Designing a minibinder against a DUF2141 protein

The binder covers a surface made largely of loops, with a few short stretches of helix and strand, where exposed hydrophobic side chains lie among lysines and arginines. This surface belongs to a DUF2141 domain-containing protein from Rhodospirillales. All structures and binding effects here are computed rather than measured, and they may be mistaken.

Target sequence: MRKTSLALSILMLAGVAKAFAATPAPACDGGDGEVRLNLTVEGVRRAAGNVTITLYPDDPDKFLARTGKIARIRVPATVPATSICLPAPEAGGYAIAVYHDENGDKDFNRTMLGMPKEGYGFSNNAETTLGLPRFQEVRFDAKAGDNSVTIRLRY

Starting binder, 72 residues: NLEELIEEFFEEFNEDEDDDDDEEDKKRKKEAAKNFLKLLKESGSLKSLSKKELKEYFKIFIRLNVHFDQRQ

Predicted starting complex, target first:
């Protein structure tokens, strides 16, 4: 008489309590050695319209200039933050400007002196004099791979 | 005087930018230059700046008024 013990090994599938913490912002499609700017725009007050993000090179003469940008992306606004990945062409210096176009029209509101009235901000959360950024204060250096950039909107 | 300085900055800005402006953009640039002069007259924080620093702020002010959220 052979004794055959049927040991039922209960495979405990530990329920993966993956933090339902945020799905990461969409990553840039890119291989090794590419420069990725993982941008978080904070202080978004309404989930309406778009957050417009403009990337500039390390050149003060191109900053905010009509033809000075490397890229511009418009992303649907999400609250309290809006995240996007921007590919950059190489390691080196950049500047980023953001604004929140809440109504999605082609016009932006202005103050009595003609400054943007909608929410806007710049890289390094640079302090501005009367809302006027200086390139030296907004520029940052990016390395190959992932770079985290956080910009807070001011309304 | 500040009026002459702003006129100098505006002329240099238009030469350096060499934008292909339509008449509305030209009008907006002129209005922005007048508004910057008004800002200088009303604000103490900008009056202590060097000519080089003021020229940088002038360029940024015009660009924010005309190009920042304009059509692509």

The binder meets the target mainly through its second and third helices and the tail that follows them. Each step makes substitutions in the best binder so far, called the parent sequence, and is compared with it.

E56P/R63Y/R71P would impair predicted recognition of the target. True? True, and severely: no reliable binding arrangement emerges. In the parent sequence, binder E56 forms a salt bridge with target R134, and binder R63 hydrogen-bonds to the backbone of target D61 and F63. Tyrosine cannot reproduce arginine's spread of hydrogen-bond donors, and proline at 56 may distort the third helix. Binder R71 only grazes the target.

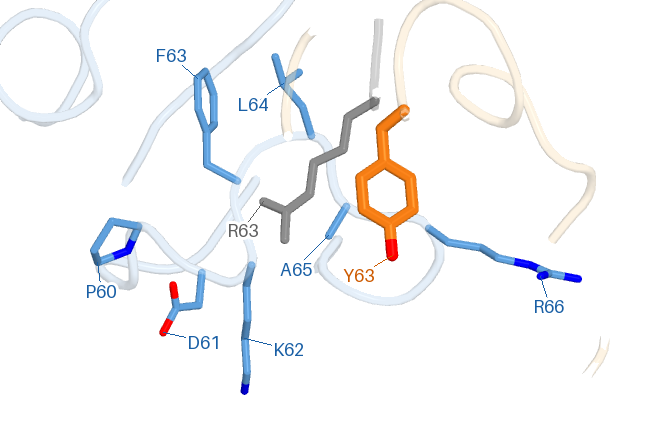
R63Y near target D61, F63 and L64, with the old side chain gray, the new one orange and target residues blue. In every panel, a dashed line is a polar contact in that particular model; a bond that most other predictions lack is treated as absent in the text.

If the binder carried I60L/H67G, would its predicted binding get stronger? Yes, much stronger. In the third helix, binder L60 keeps isoleucine's contacts with target F63, L64 and P133 and also reaches L132. In the tail, glycine gives up most of histidine's contact with target R66. Leucine may fit the hydrophobic patch better, and glycine may let the tail settle, but their effects cannot be separated. Both substitutions enter the parent sequence.

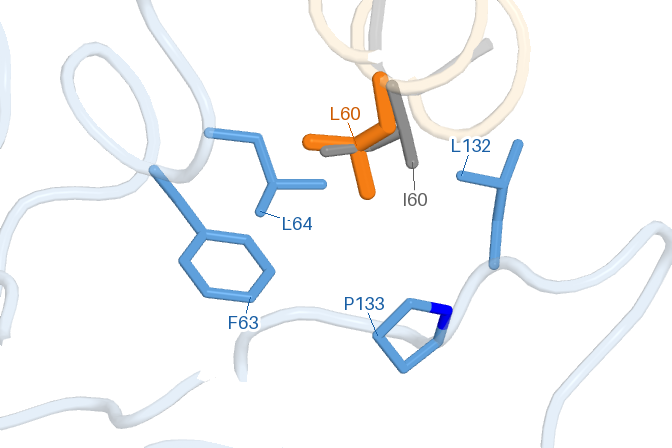
I60L among target F63, L64, L132 and P133.

Is K38M/N65H/D69T expected to increase affinity for the target? No; a large decrease is expected. Binder D69, in the tail, has salt bridges to target R72 and R74 and a hydrogen bond to Y99. Neutral threonine loses these and lies against target D107 and F108, so the missing charge is a plausible cause. Binder H65 keeps asparagine's bond to the target G114 backbone, and position 38 remains peripheral.

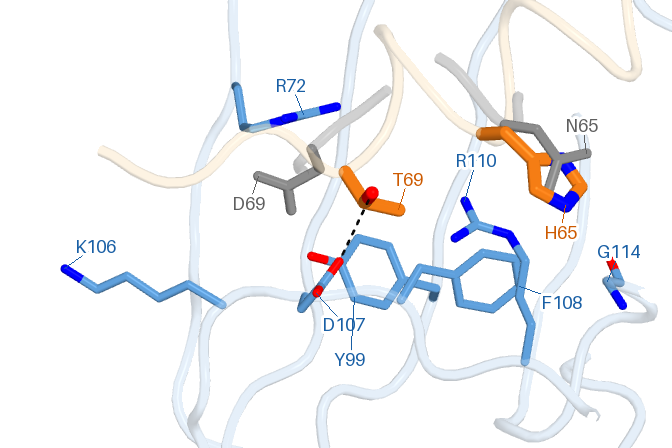
D69T and N65H near target R72, Y99, D107, F108 and G114.

Can N35L/E56Q/V66E be regarded as beneficial for modelled engagement of the target? No, it is strongly detrimental. Binder position 35, in the second helix, stops resting on target L113, and Q56 loses glutamate's contacts with target R134 and F135. Binder E66 gains a salt bridge to target R66, but the binder as a whole shifts. The loss cannot be assigned to any one substitution.

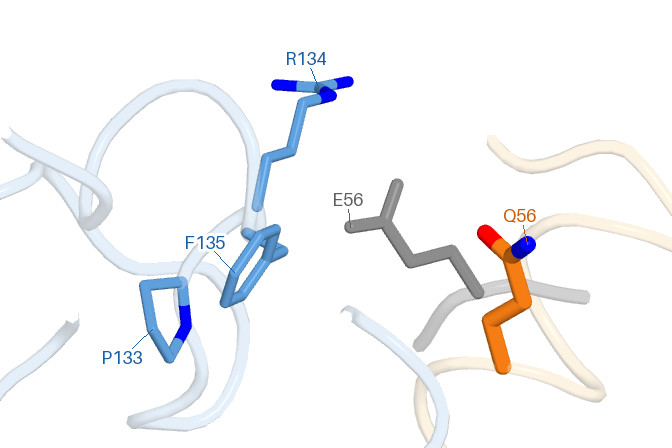
E56Q beside target P133, R134 and F135.

S45L/K59R/R71D would impair predicted recognition. True? Not true; recognition would improve. Binder position 71 trades contact with target D107 for salt bridges to R72 and R74, a natural pairing for aspartate. Binder L45 reaches target L130, which serine did not, although binder L39 and L46 let go of it. Position 59 has no lasting contact either way. All three substitutions join the parent sequence, in which binder D69 now pairs with target R110.

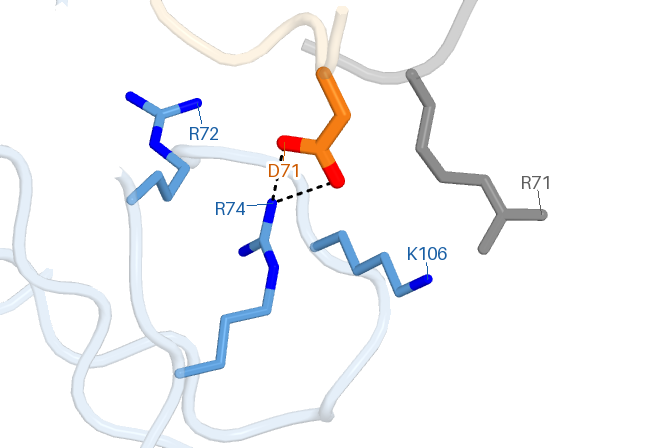
R71D near target R72, R74 and K106, with the old binder laid onto the new pose.

If the binder carried D20W/L60F/G67W, would its predicted binding get stronger? No, it would weaken instead. Binder F60 keeps leucine's partners and adds target F135, while both tryptophans lean on target R66, which their predecessors only brushed. Extra contact need not mean a better fit. The added bulk may be awkward, though the contacts do not show why.

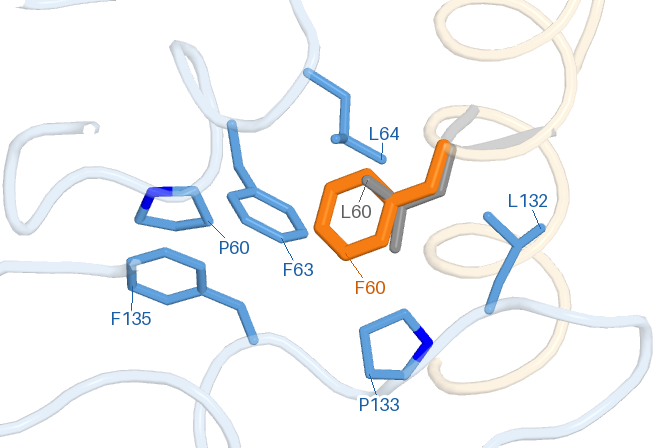
L60F among target F63, L64, L132 and F135.

Is D69A/Q72N expected to increase affinity? No; a decrease is expected. Alanine at binder position 69 still touches target R110, but loses both the salt bridge to it and the hydrogen bond to the F108 backbone. Binder position 72 is marginal before and after, so the missing carboxylate is the likelier cause.

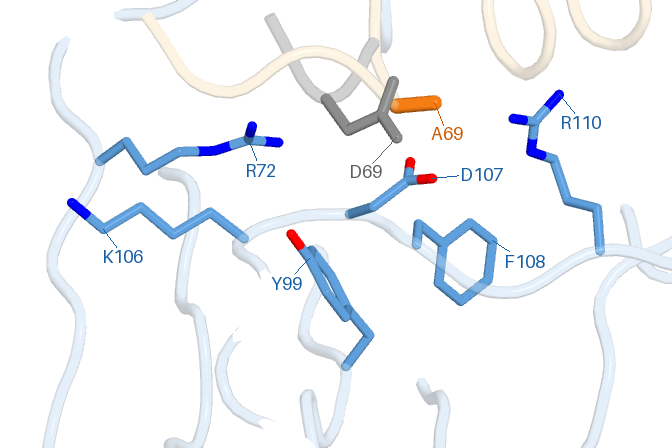
D69A near target D107, F108 and R110.

Can K26L/Q70K be regarded as beneficial for modelled engagement? No, it is inconsequential. Binder position 26 has no lasting contact with either side chain. Binder K70 hydrogen-bonds to target K69 and R72, where glutamine made only glancing contact, but it uses its backbone, which needs no particular side chain. The parent sequence stays.

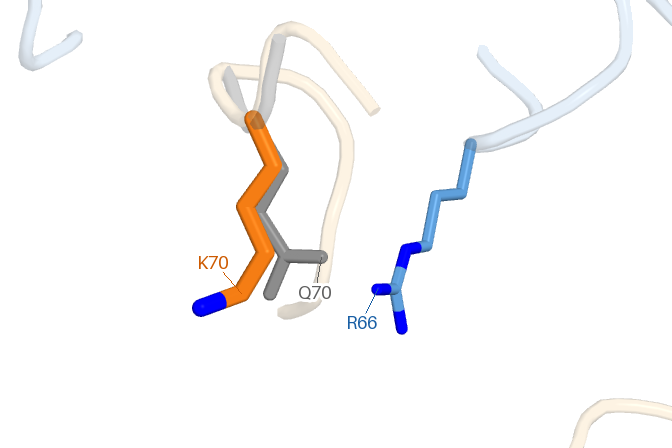
Q70K beside target R66.

F61L/D69N would impair predicted recognition. True? True, and by a large margin. In the third helix, binder F61 lies against target G114 and L132, whereas the smaller leucine keeps only L132. Binder N69 retains the bond to the target F108 backbone but cannot form a salt bridge with R110. Lost aromatic surface and lost charge may both contribute.

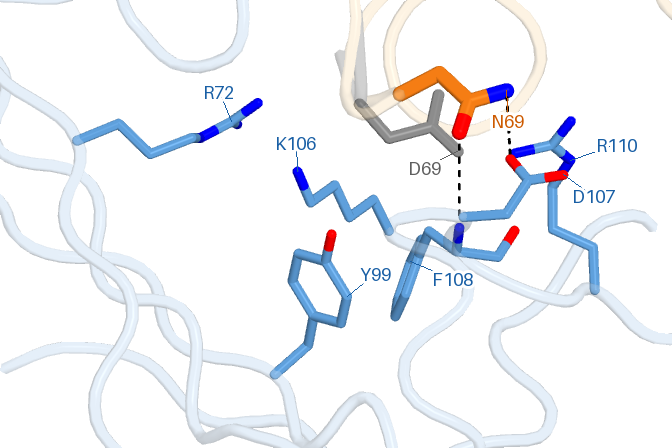
D69N near target D107, F108 and R110.

If the binder carried L46D/Q70K, would its predicted binding get stronger? No, it would stay about the same. Binder position 46, in the loop before the third helix, holds no contact as leucine or aspartate. Binder K70 repeats its backbone bonds and rests on target R66, where like charges may offset any gain. The parent sequence is kept.

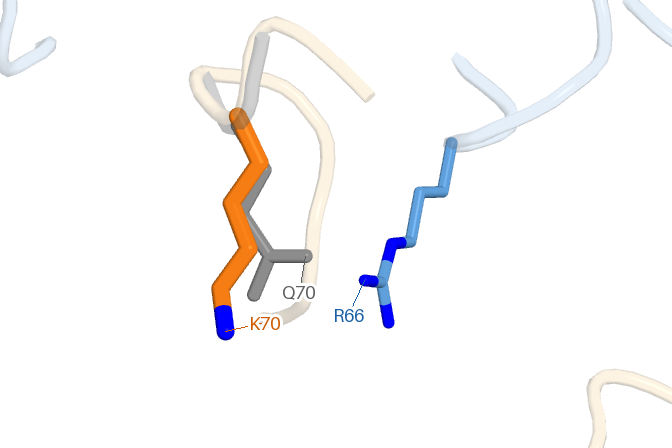
Q70K next to target R66.

Is F61V/R63F/Q70S expected to increase affinity? No; a steep decrease is expected, and the binder finds no dependable placement. Valine is much smaller than the binder ring that covered target G114 and L132. Phenylalanine at binder position 63 cannot donate arginine's hydrogen bonds to the backbone of target P60, D61 and F63. Either loss seems more serious than replacing the lightly engaged binder Q70.

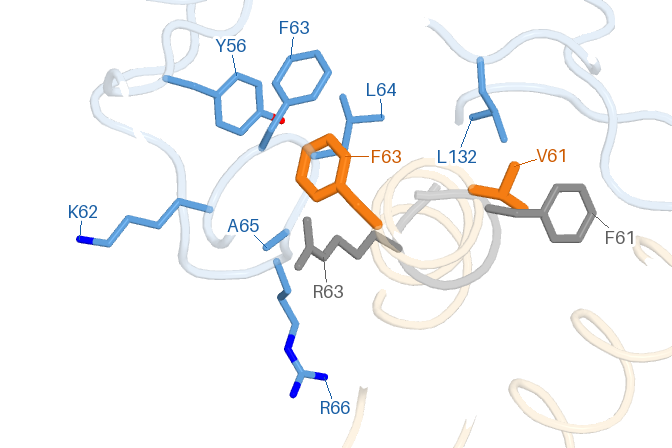
R63F and F61V near target F63, L64, A65 and L132, with the variant laid onto the earlier design's pose.

Can Y57E/R63L/N65S be regarded as beneficial for modelled engagement? No, it is highly detrimental, again leaving no trustworthy complex. In the parent sequence, binder Y57 hydrogen-bonds to target T129 and lies against L132 and R134, while binder N65 bonds to target R110 and G114. Both are replaced along with binder R63. Every variant lacking that arginine fails to settle, which suggests it anchors the helix, although it never changes alone.

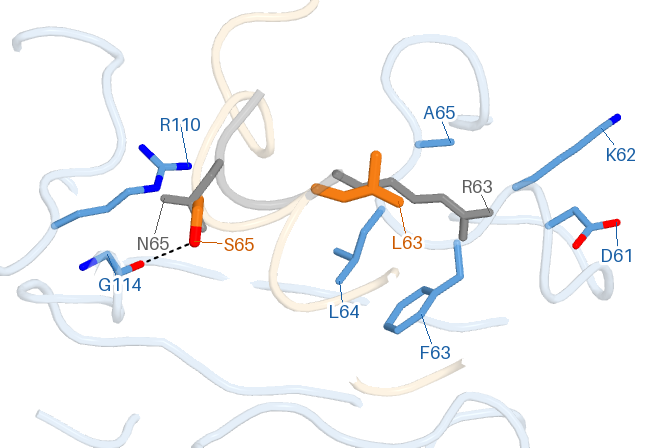
R63L and N65S near target D61, F63, R110 and G114.

K38L/F68V would impair predicted recognition. True? True, recognition would be impaired. Binder F68 nestles against target L64, Y99 and F108. Valine keeps L64 and a backbone bond to target R72 but misses both aromatic partners, and neighboring binder D69 loses its salt bridge. The ring probably helps position the tail. Binder L38 also makes less contact with target L113 than lysine did.

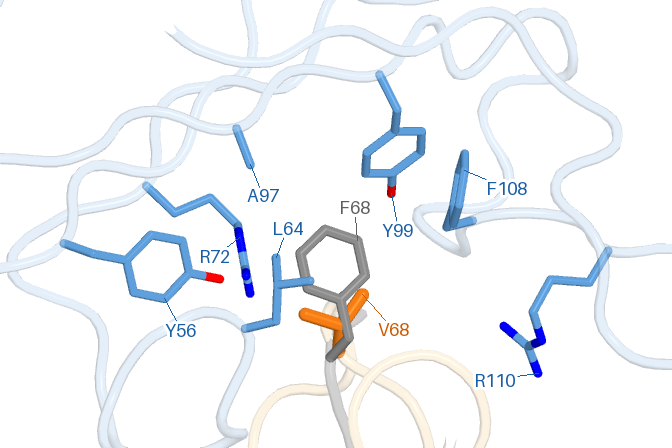
F68V among target L64, R72, Y99 and F108.

If the binder carried E17Q/D69K, would its predicted binding get stronger? No, it would weaken. Binder K69 forms a salt bridge with target D107, a residue that aspartate would tend to repel. However, the bonds to target R110 and F108 disappear, as does binder D71's bridge to target R72. Binder position 17 loses only faint contacts. This arginine-rich area appears to prefer an acid.

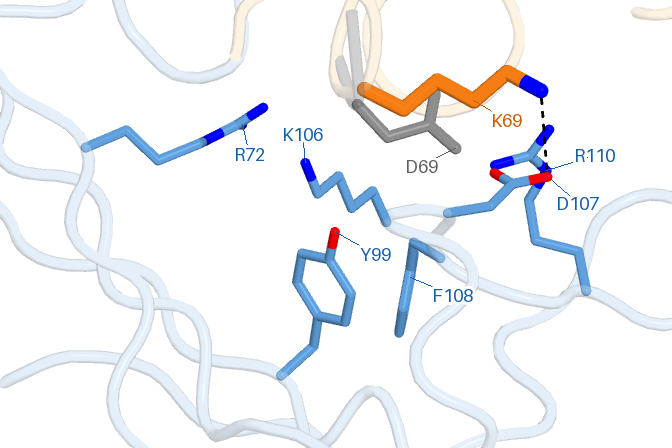
D69K near target D107, F108 and R110.

Is L45E/F61A/Q72M expected to increase affinity? No; a large decrease is expected. Binder E45 leaves target L130, and binder A61 only skims target L113 and L132 where the ring sat firmly. Binder M72 gains contact with target R74, Y99 and K106, but this apparently cannot make up for the lost hydrophobic packing.

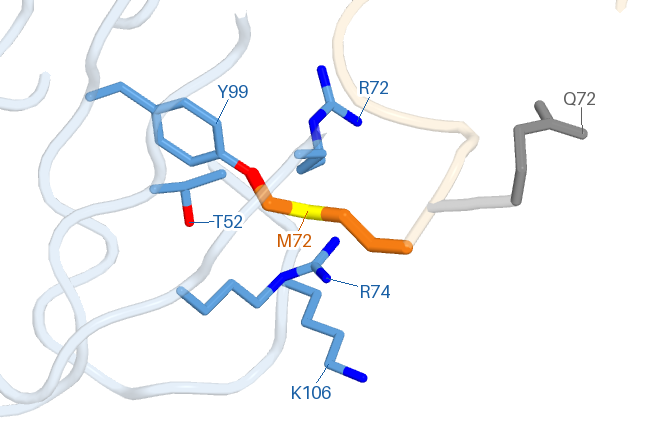
Q72M near target R74, Y99 and K106, with the old binder laid onto the new pose.

Can K38Q/L60K be regarded as beneficial for modelled engagement? No, it is detrimental. Binder Q38 still touches target L113, and binder K60 keeps leucine's neighbors, target F63, L64 and L132. Putting a charge among these nonpolar groups is probably costly. Nearby, binder E56 also loses its hold on target R134 and F135.

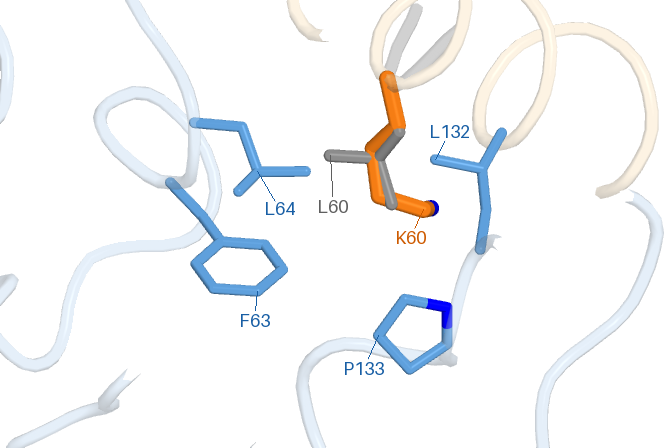
L60K among target F63, L64, L132 and P133.

E17D/E42K/E56D would impair predicted recognition. True? Not true; recognition stays about steady. Binder positions 17 and 42 are at most lightly involved, before or after. The shorter binder D56 loses glutamate's salt bridge to target R134 and its bond to the F135 backbone, so those interactions appear dispensable here. The parent sequence remains.

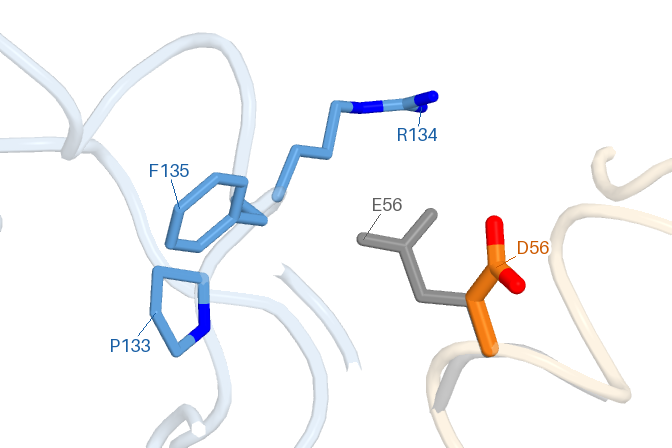
E56D beside target P133, R134 and F135.

If the binder carried Y57L/L64Q, would its predicted binding get stronger? No, it would weaken sharply. Binder L57 picks up target L130 but loses tyrosine's hydrogen bond to T129 and its contact with R134. Binder Q64 still bonds to target R110, but loses P116 and places a polar amide against F108 and L132, a setting that likely suits leucine better.

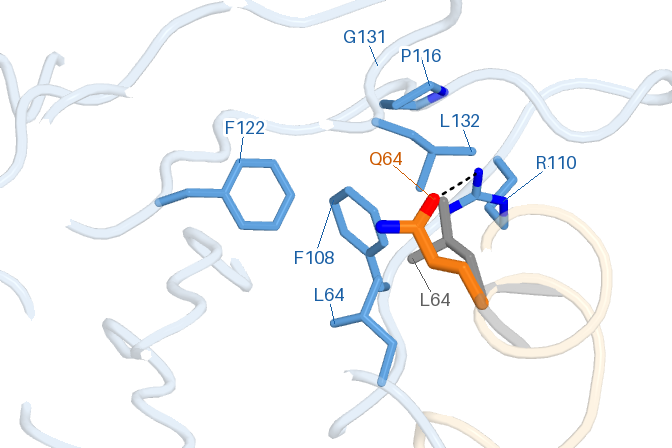
L64Q among target F108, R110, P116 and L132.

The best design overall carries S45L/K59R/I60L/H67G/R71D. It is predicted to bind far better than the starting binder, with a confidently modelled interface.

Final binder: NLEELIEEFFEEFNEDEDDDDDEEDKKRKKEAAKNFLKLLKESGLLKSLSKKELKEYFRLFIRLNVGFDQDQ

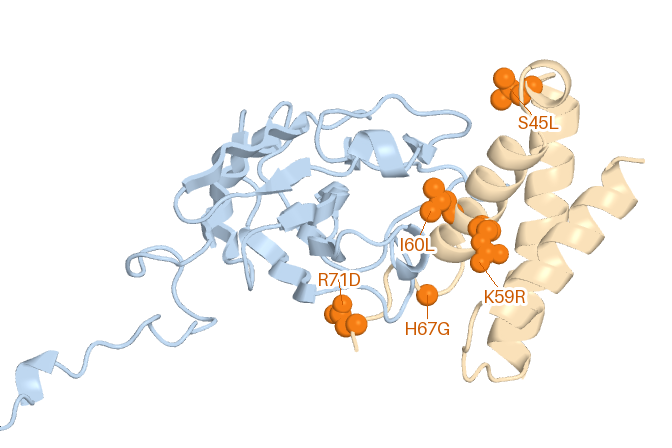
The final complex, with the target pale blue, the binder pale orange and side chains that differ from the start as orange spheres.

The predictions favor a hydrophobic face on the third helix, though every lesson here is inferred from grouped substitutions. Binder Y57, L60, F61 and L64 surround target L132, with aromatic rings preferred at 57 and 61 and leucines at 60 and 64. Arginine at binder position 63 supplies hydrogen bonds to the backbone around target D61, and binder N65 bonds to target R110 and G114. Binder L45 adds a nonpolar contact with target L130.

In the tail, the predictions favor glycine at 67, phenylalanine at 68 against target Y99 and F108, and aspartates at 69 and 71 facing target R110, R72 and R74. Binder positions 17, 26, 42, 46 and 70 tolerate the changes tried, and 56 accepts aspartate. The changes to avoid are replacing binder R63, shrinking its aromatic residues, putting polar or charged groups at 60 or 64, adding bulk at 60 and 67 together, and removing the negative charge at 69.